Researcher: The target is Antenna protein: MRKIEKQMCQAIQSNIDWKSANTSVHFDPESGVSIVRLHGNKIAEVSDNDMTIFDGGWQSVTTKSRLNALCDYFCISGEGVFQKDFTWYVRKFVGKINGQDVFKTEDFDNGYIFA

The starting nanobody, numbered sequentially along its chain, is: QVQLVESGGGLVQPGGSLRLSCVASGFSFFKNYGVYMGWFRQAPGKEREGLSRIGTSDSGSTSYSDSVKGRFTISRDNAKNTVYLQMNSLKPEDTAVYYCARVFRFSLSPDDVAYWGQGTQVTVSS

Backbone model:
């Protein structure tokens, strides 16, 4: 995990505003939600119980890297965003079968919720 | 602020058992969708090593290093915001300071630790 992404995750966990280079976190104390921006564009909303993701208008390698760092820290292990044939997908945990974690693949859409 | 407080360390004879506890504050195992906690240790003159990790959400996945697999068991009580390490068949080489940790990802690497506990001493000696 990149240093900037570690700092992003820690700012969200601590409910503080933070900015470094192209990435920022704004904590809204009224809603209890942290808003993550990359190049000024919203890419995530993180609450205590869920996380909502967006591509910020650009499905770049950097956007995917930020979203996957957020998934590593705030989501179930193995959940995240991946690209196949120039198309973004979401891997979502659905449960255990015979002690094995089971995932489903879904289309990426802006406003997708990990909950 | 995030705090992790370990307890249950002490002096024990070889072959004995101890149970470590780690109480977390500043975040909730129960309310956070995906939270991963781990146990690490540092023996005198050695680097910190990852021993075990656990998911505190629906996955509940556990993992162990080869050095403790079969002897140590990680568990959780989400209602108490607490992670445990049951240590059985203790050996003198298990003597170390034991640390609870919140991790950035499901990993035994110290480089992936977001928050460290204060540590609790475990001494295994005749």
């Amino acid at each position: 995990m990149r240093k900037i992404e570690k700092q992003m995750c820690q700012a969200i966990q601590s409910n503080i505003d933070w900015k470094s280079a192209n990435t920022s976190v704004h904590f809204d104390p009224e809603s209890g939600v942290s808003i993550v921006r990359l190049h000024g564009n919203k890419i995530a909303e993180v609450s205590d119980n869920d996380m909502t993701i967006f591509d910020g208008g650009w499905q770049s390698v950097t956007t995917k890297s930020r979203l996957n760092a957020l998934c590593d820290y705030f989501c179930i292990s193995g959940e995240g965003v991946f690209q196949k044939d120039f198309t973004w997908y979401v891997r979502k945990f659905v449960g255990k079968i015979n002690g094995q974690d089971v995932f489903k693949t879904e289309d990426f859409d802006n406003g997708y919720i990990f909950a | 602020q995030v705090q992790l407080v370990e307890s249950g360390g002490g002096l024990v004879q070889p072959g004995g058992s101890l149970r470590l506890s780690c109480v977390a504050s500043g975040f909730s195992f129960f309310k956070n969708y995906g939270v991963y906690m781990g146990w690490f240790r540092q023996a005198p003159g050695k680097e910190r090593e990852g021993l075990s990790r656990i998911g505190t959400s629906d996955s509940g996945s556990t993992s162990y290093s080869d050095s403790v697999k079969g002897r140590f068991t990680i568990s959780r009580d989400n209602a108490k915001n607490t992670v445990y390490l049951q240590m059985n068949s203790l050996k003198p080489e298990d003597t170390a300071v034991y640390y609870c940790a919140r991790v950035f990802r499901f990993s035994l690497s110290p480089d992936d630790v977001a928050y460290w506990g204060q540590g609790t001493q475990v001494t295994v000696s005749s």

Modeller: Every structure and binding outcome here is a computed prediction, not a measurement.

Researcher: What happens with K31H and A114K in the binder?

Modeller: K31 grazes target D48 and N49, while A114 rests on target Y73 and hydrogen-bonds to Q10 through its backbone. The variant scores far below the starting sequence. It has no reliable pose, so I can only infer that a long, charged lysine fits poorly in alanine's place; K31H may also contribute.

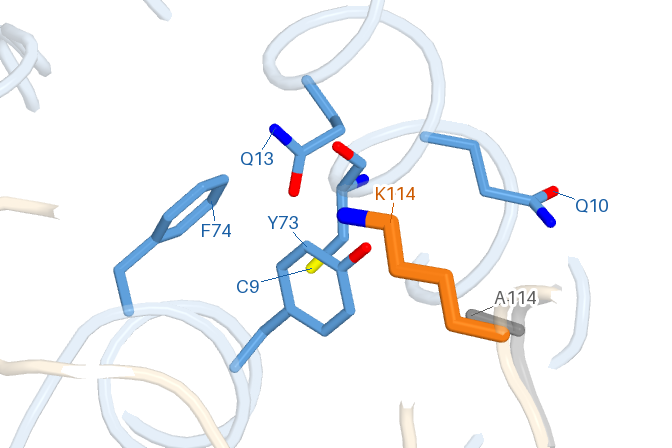
A114K is overlaid on the parent pose near target Q10 and Y73, with the old side chain gray, the new one orange and target residues blue. Only one of the repeated predictions is pictured each time, with dashes for its possible hydrogen bonds; some don't hold up in repeat predictions, and the text doesn't count them.

Researcher: What about D58I in CDR2?

Modeller: D58 only brushes target I76, and replacing it is predicted to diminish binding greatly. No dependable complex emerges, and that faint contact does not explain the loss.

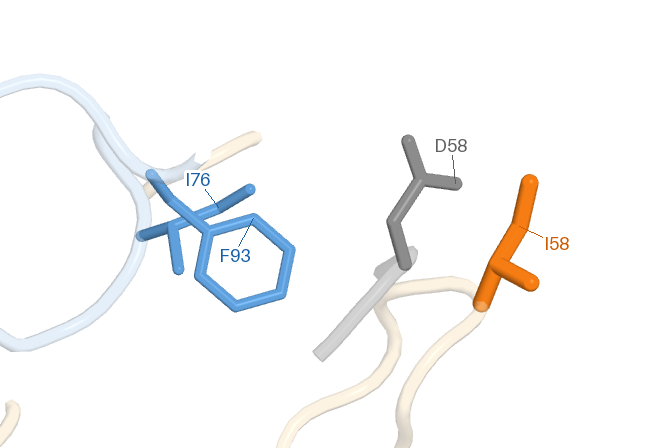
D58I is overlaid on the parent pose beside target I76 and F93.

Researcher: And Y33N in CDR1?

Modeller: Y33 lies against target C75, I76, E79, F114 and A115, and hydrogen-bonds to E79 and K92. The replacement is computed to be strongly unfavorable. The new pose is uncertain, but asparagine is probably too short to cover that surface and reach the same polar partners.

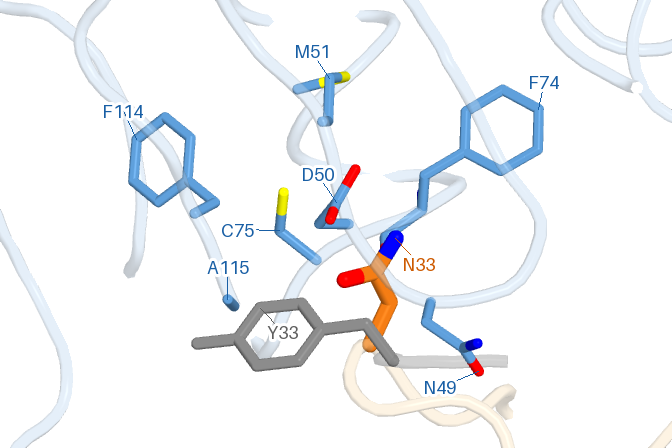
Y33N is placed on the parent pose among target C75, F114 and A115.

Researcher: How do Y36N and F104M fare together?

Modeller: Y36 touches target S77 and hydrogen-bonds to its backbone. F104, in CDR3, nestles among target M1, K6, C9, Q10 and Y73. The pair scores far below the parent sequence and yields no trustworthy pose. Losing either aromatic ring could cost packing, but their effects cannot be separated.

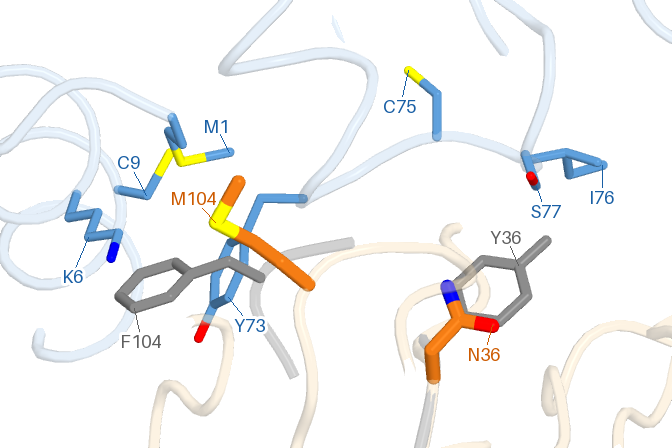
F104M and Y36N are superimposed on the parent pose near target M1, K6, Y73 and S77.

Researcher: What do R102T and Y115F do in CDR3?

Modeller: R102 leans on target Y73 and hydrogen-bonds to its side chain and backbone; Y115 contacts target Q10 and Q13. Together the replacements are predicted to diminish binding sharply, with no reliable pose. Threonine lacks arginine's reach and phenylalanine lacks tyrosine's hydroxyl, and either could matter.

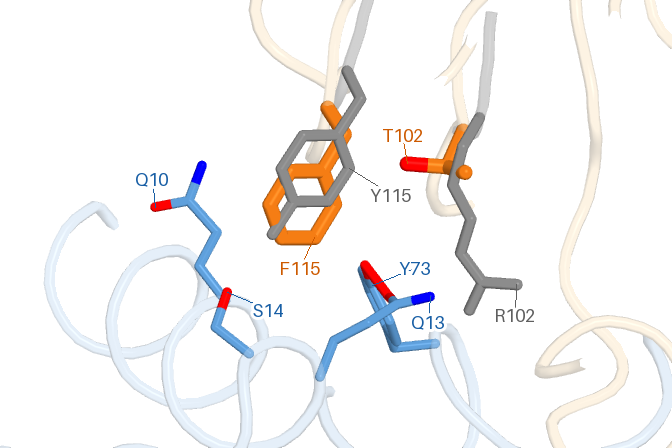
Y115F and R102T appear with target Q10, Q13, S14 and Y73.

Researcher: And G55D in CDR2?

Modeller: G55 has no lasting contact with the target. This replacement is computed to be favorable and joins the parent sequence. Aspartate touches target S77 and hydrogen-bonds to its backbone, plausibly anchoring CDR2 where glycine offers no side chain. Nearby, binder S57 meets target I76 and binder S59 bonds to target D101, although binder R102 loses its bond to the target Y73 side chain.

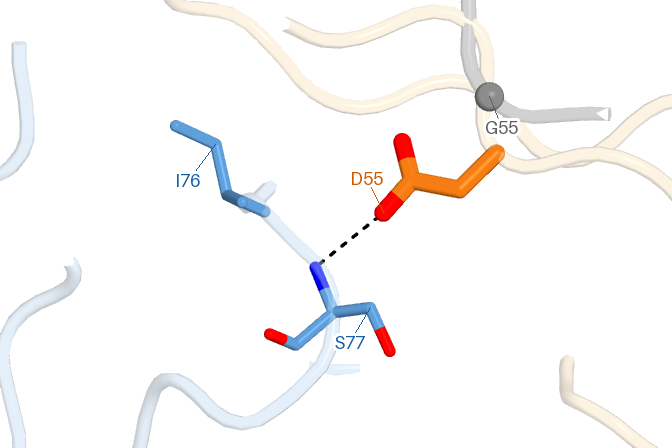
G55D is shown beside target I76 and S77.

Researcher: What about D55R with R102Q?

Modeller: D55 holds target S77, while R102 still lies against target Y73 and bonds to its backbone. The variant scores far below the parent sequence, so both residues stay. No convincing pose results. Arginine's side chain cannot accept a hydrogen bond as aspartate's does, and glutamine is shorter than arginine, so either anchor may fail.

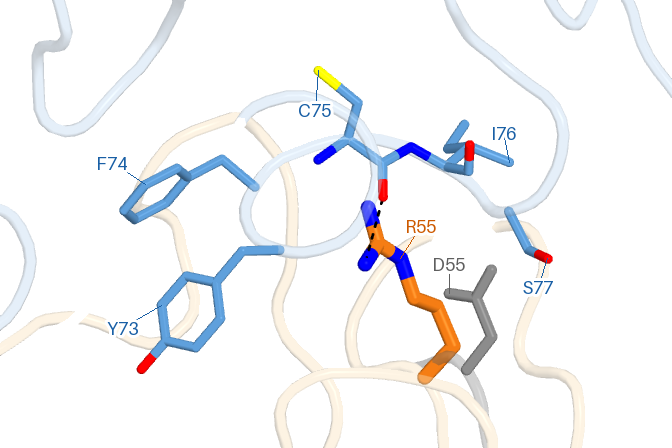
D55R is shown with the target stretch from Y73 to S77.

Researcher: How does S57V compare?

Modeller: S57, in CDR2, sits against target I76. The variant scores below the parent sequence and is set aside. Valine also touches I76, so the contacts do not explain the drop. A hydrophobic neighbor is evidently no guarantee that a hydrophobic replacement helps.

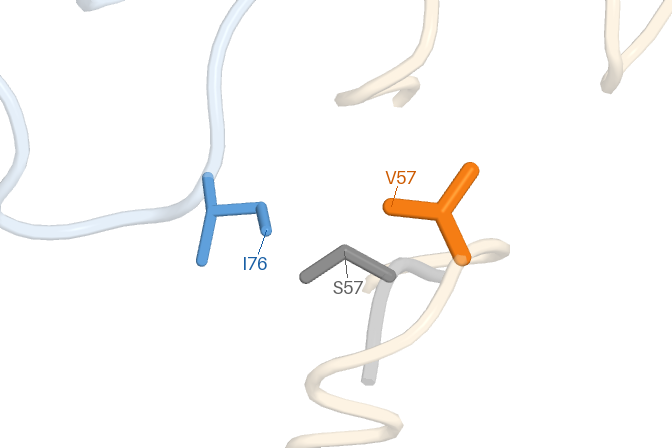
S57V is shown next to target I76.

Researcher: What happens when D58I comes with F106G?

Modeller: D58 now skims target F93 and K96, and F106, in CDR3, skims target S77. The pair is predicted to boost binding, and both carry forward. I58 settles against target F93, G106 makes no persistent contact, and binder R105 gains a backbone hydrogen bond with target D72. Isoleucine suits an aromatic neighbor, but D58I alone fares badly in the starting sequence, so any benefit presumably depends on D55, G106 or both.

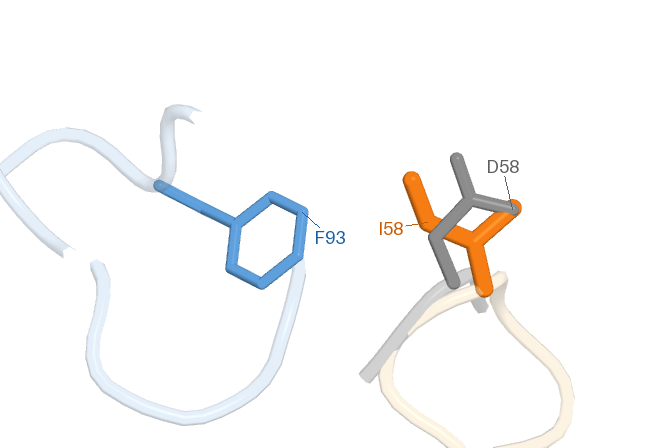
D58I is shown beside target F93.

Researcher: And R102A with Y115L?

Modeller: R102 now hydrogen-bonds to target Q13 as well as holding Y73. Y115 covers target Q10 and Q13, bonding to S14 and the Q10 backbone. This combination is computed to be highly unfavorable and is dropped. The pose is unresolved, but neither new side chain can hydrogen-bond, which may explain the loss.

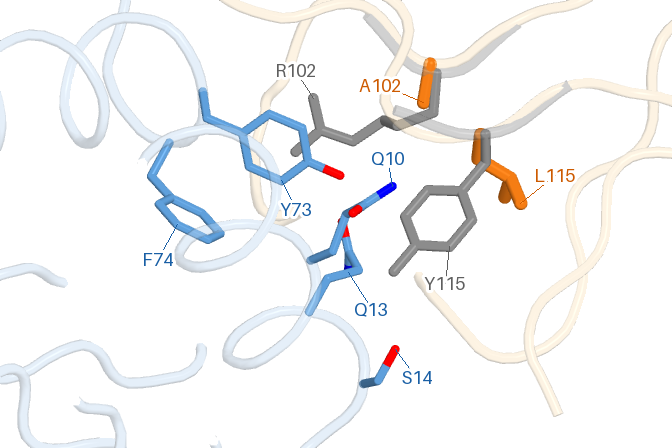
Y115L and R102A are overlaid on the parent pose near target Q10, Q13, S14 and Y73.

Researcher: What does Y36S do?

Modeller: Y36, in CDR1, now presses on target D72, Y73 and S77 and bonds to the backbones of C75 and S77. The variant scores far above the parent sequence and takes its place. Serine scarcely reaches S77, but binder G26 and N32 gain hydrogen bonds to target Q13 and D48, respectively. A smaller residue may let CDR1 settle better. Asparagine is also smaller than tyrosine, so the earlier Y36N result may reflect its different shape or the accompanying F104M.

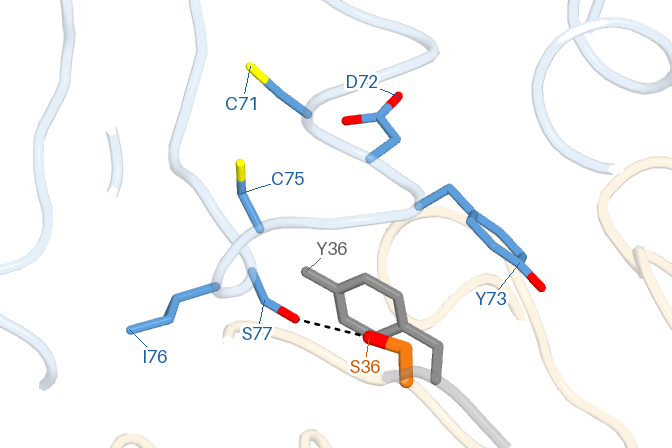
Y36S is shown with target D72, Y73, C75 and S77.

Researcher: How about Y33R and A114L?

Modeller: Y33 fills its site around target I76 and F114, bonding to E79 and K92; A114 still meets target Q10 and Y73. The pair is predicted to diminish binding substantially. R33 forms a salt bridge with E79 but brings positive charge close to K92, while L114 adds packing against target K6 and Q10. Binder G34 loses its backbone bond to target F74. Repulsion, added bulk or both may be responsible.

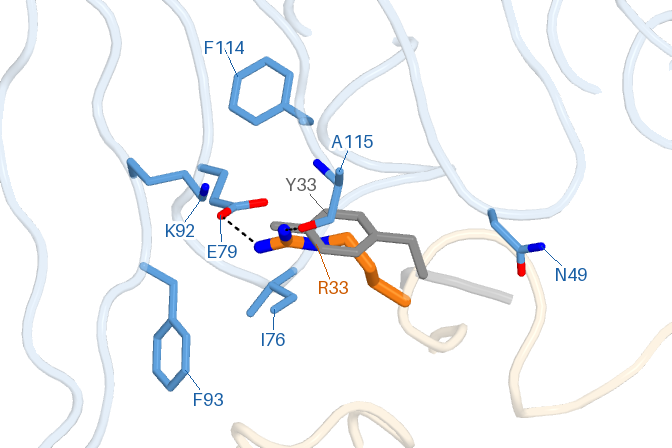
Y33R is shown among target I76, E79, K92, F114 and A115.

Researcher: And K31N with A114W?

Modeller: K31 lightly touches target D48 and N49, and A114 sits on target Y73 with its backbone bonded to Q10. This variant scores far below the parent sequence. N31 has no stable contact, while tryptophan spreads across target M1, K6, C9 and Y73 and bonds to D72. However, binder N32, G34 and D55 lose hydrogen bonds to the target backbone, suggesting that the large ring shifts the binder off other anchors.

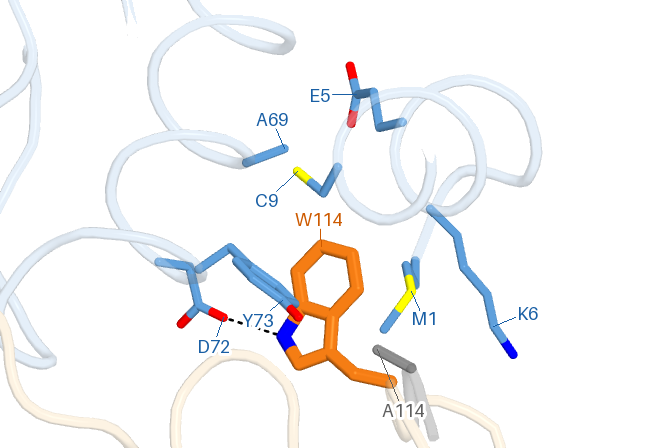
A114W is shown with target M1, K6, C9, D72 and Y73.

Researcher: What about R105K with A114L?

Modeller: R105 grips target D72 through packing, a salt bridge and a backbone bond; A114 contacts target Q10 and Y73. The combination is computed to be very unfavorable. Lysine keeps the D72 interactions and also reaches target I76, S77 and E79. Leucine touches target C9, Q10 and Y73, but both it and binder Y115 lose hydrogen bonds to Q10. Crowding at 114 would fit the other variants there, though none isolates it.

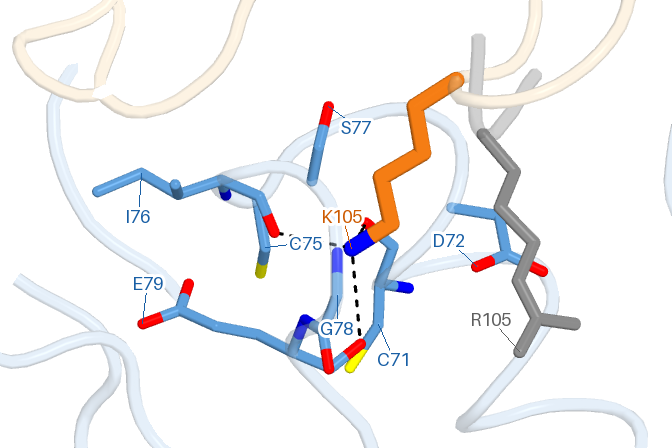
R105K is shown near target D72, I76, S77 and E79.

Researcher: How do F30L and G34S fare in CDR1?

Modeller: F30 has no regular target partner, and G34 bonds backbone to backbone with target F74. The variant scores about level with the parent sequence, which is retained. L30 remains unengaged, while S34 trades the F74 bond for packing on target C75 and I76. With contacts also gained and lost elsewhere, the changes may simply cancel.

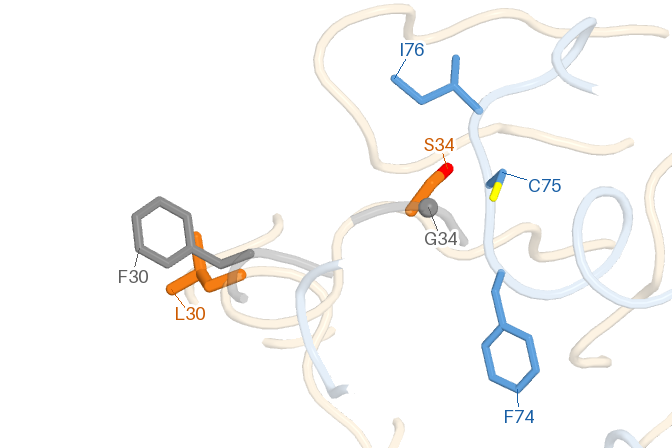
G34S and F30L are shown with target F74, C75 and I76.

Researcher: And Y33R with S57Y?

Modeller: Y33 bonds to target E79 and K92, and both it and S57 touch target I76. These replacements are predicted to diminish binding greatly. R33 again pairs with E79 while sitting near the like charge of K92, and Y57 loses steady contact with the target. The bond between binder G34 and target F74 disappears again. That recurring pattern points toward arginine, though S57Y may add to the damage.

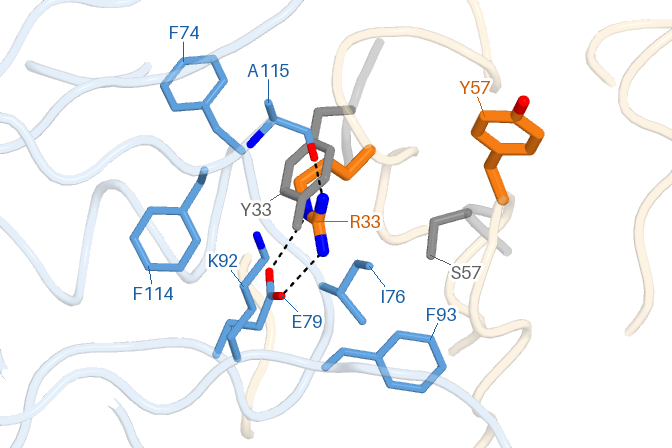
Y33R and S57Y are shown with target I76, E79, K92 and F114.

Researcher: Which sequence ranks highest overall?

Modeller: The variant carrying Y36S, G55D, D58I and F106G, which scores far above the start and has a confidently predicted interface: QVQLVESGGGLVQPGGSLRLSCVASGFSFFKNYGVSMGWFRQAPGKEREGLSRIDTSISGSTSYSDSVKGRFTISRDNAKNTVYLQMNSLKPEDTAVYYCARVFRGSLSPDDVAYWGQGTQVTVSS

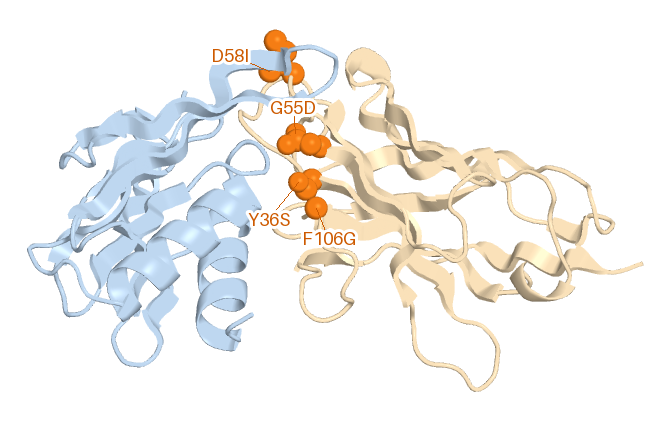
The whole final complex shows the target in pale blue and the binder in pale orange, with side chains that differ from the start as orange spheres.

Researcher: What does this target want from a binder?

Modeller: In CDR1, the predictions favor tyrosine at 33, covering target I76 and F114 while bonding to the oppositely charged E79 and K92, and a small serine at 36. In CDR2, they favor aspartate at 55 to bond with target S77, and serine over valine at 57. Isoleucine at 58, against target F93, is supported only alongside D55 and G106.

In the modelled CDR3, R102 holds target Y73 and Q13, R105 pairs with target D72, and the aromatic F104 and Y115 cover the target helix bearing K6, C9, Q10 and Q13. Alanine appears to suit 114, although the evidence for all these CDR3 preferences comes from paired replacements.

The predictions argue against a short or positive side chain at 33, shortening R102, and adding bulk at 114. They also suggest avoiding extra local contacts that come at the cost of backbone hydrogen bonds across the interface.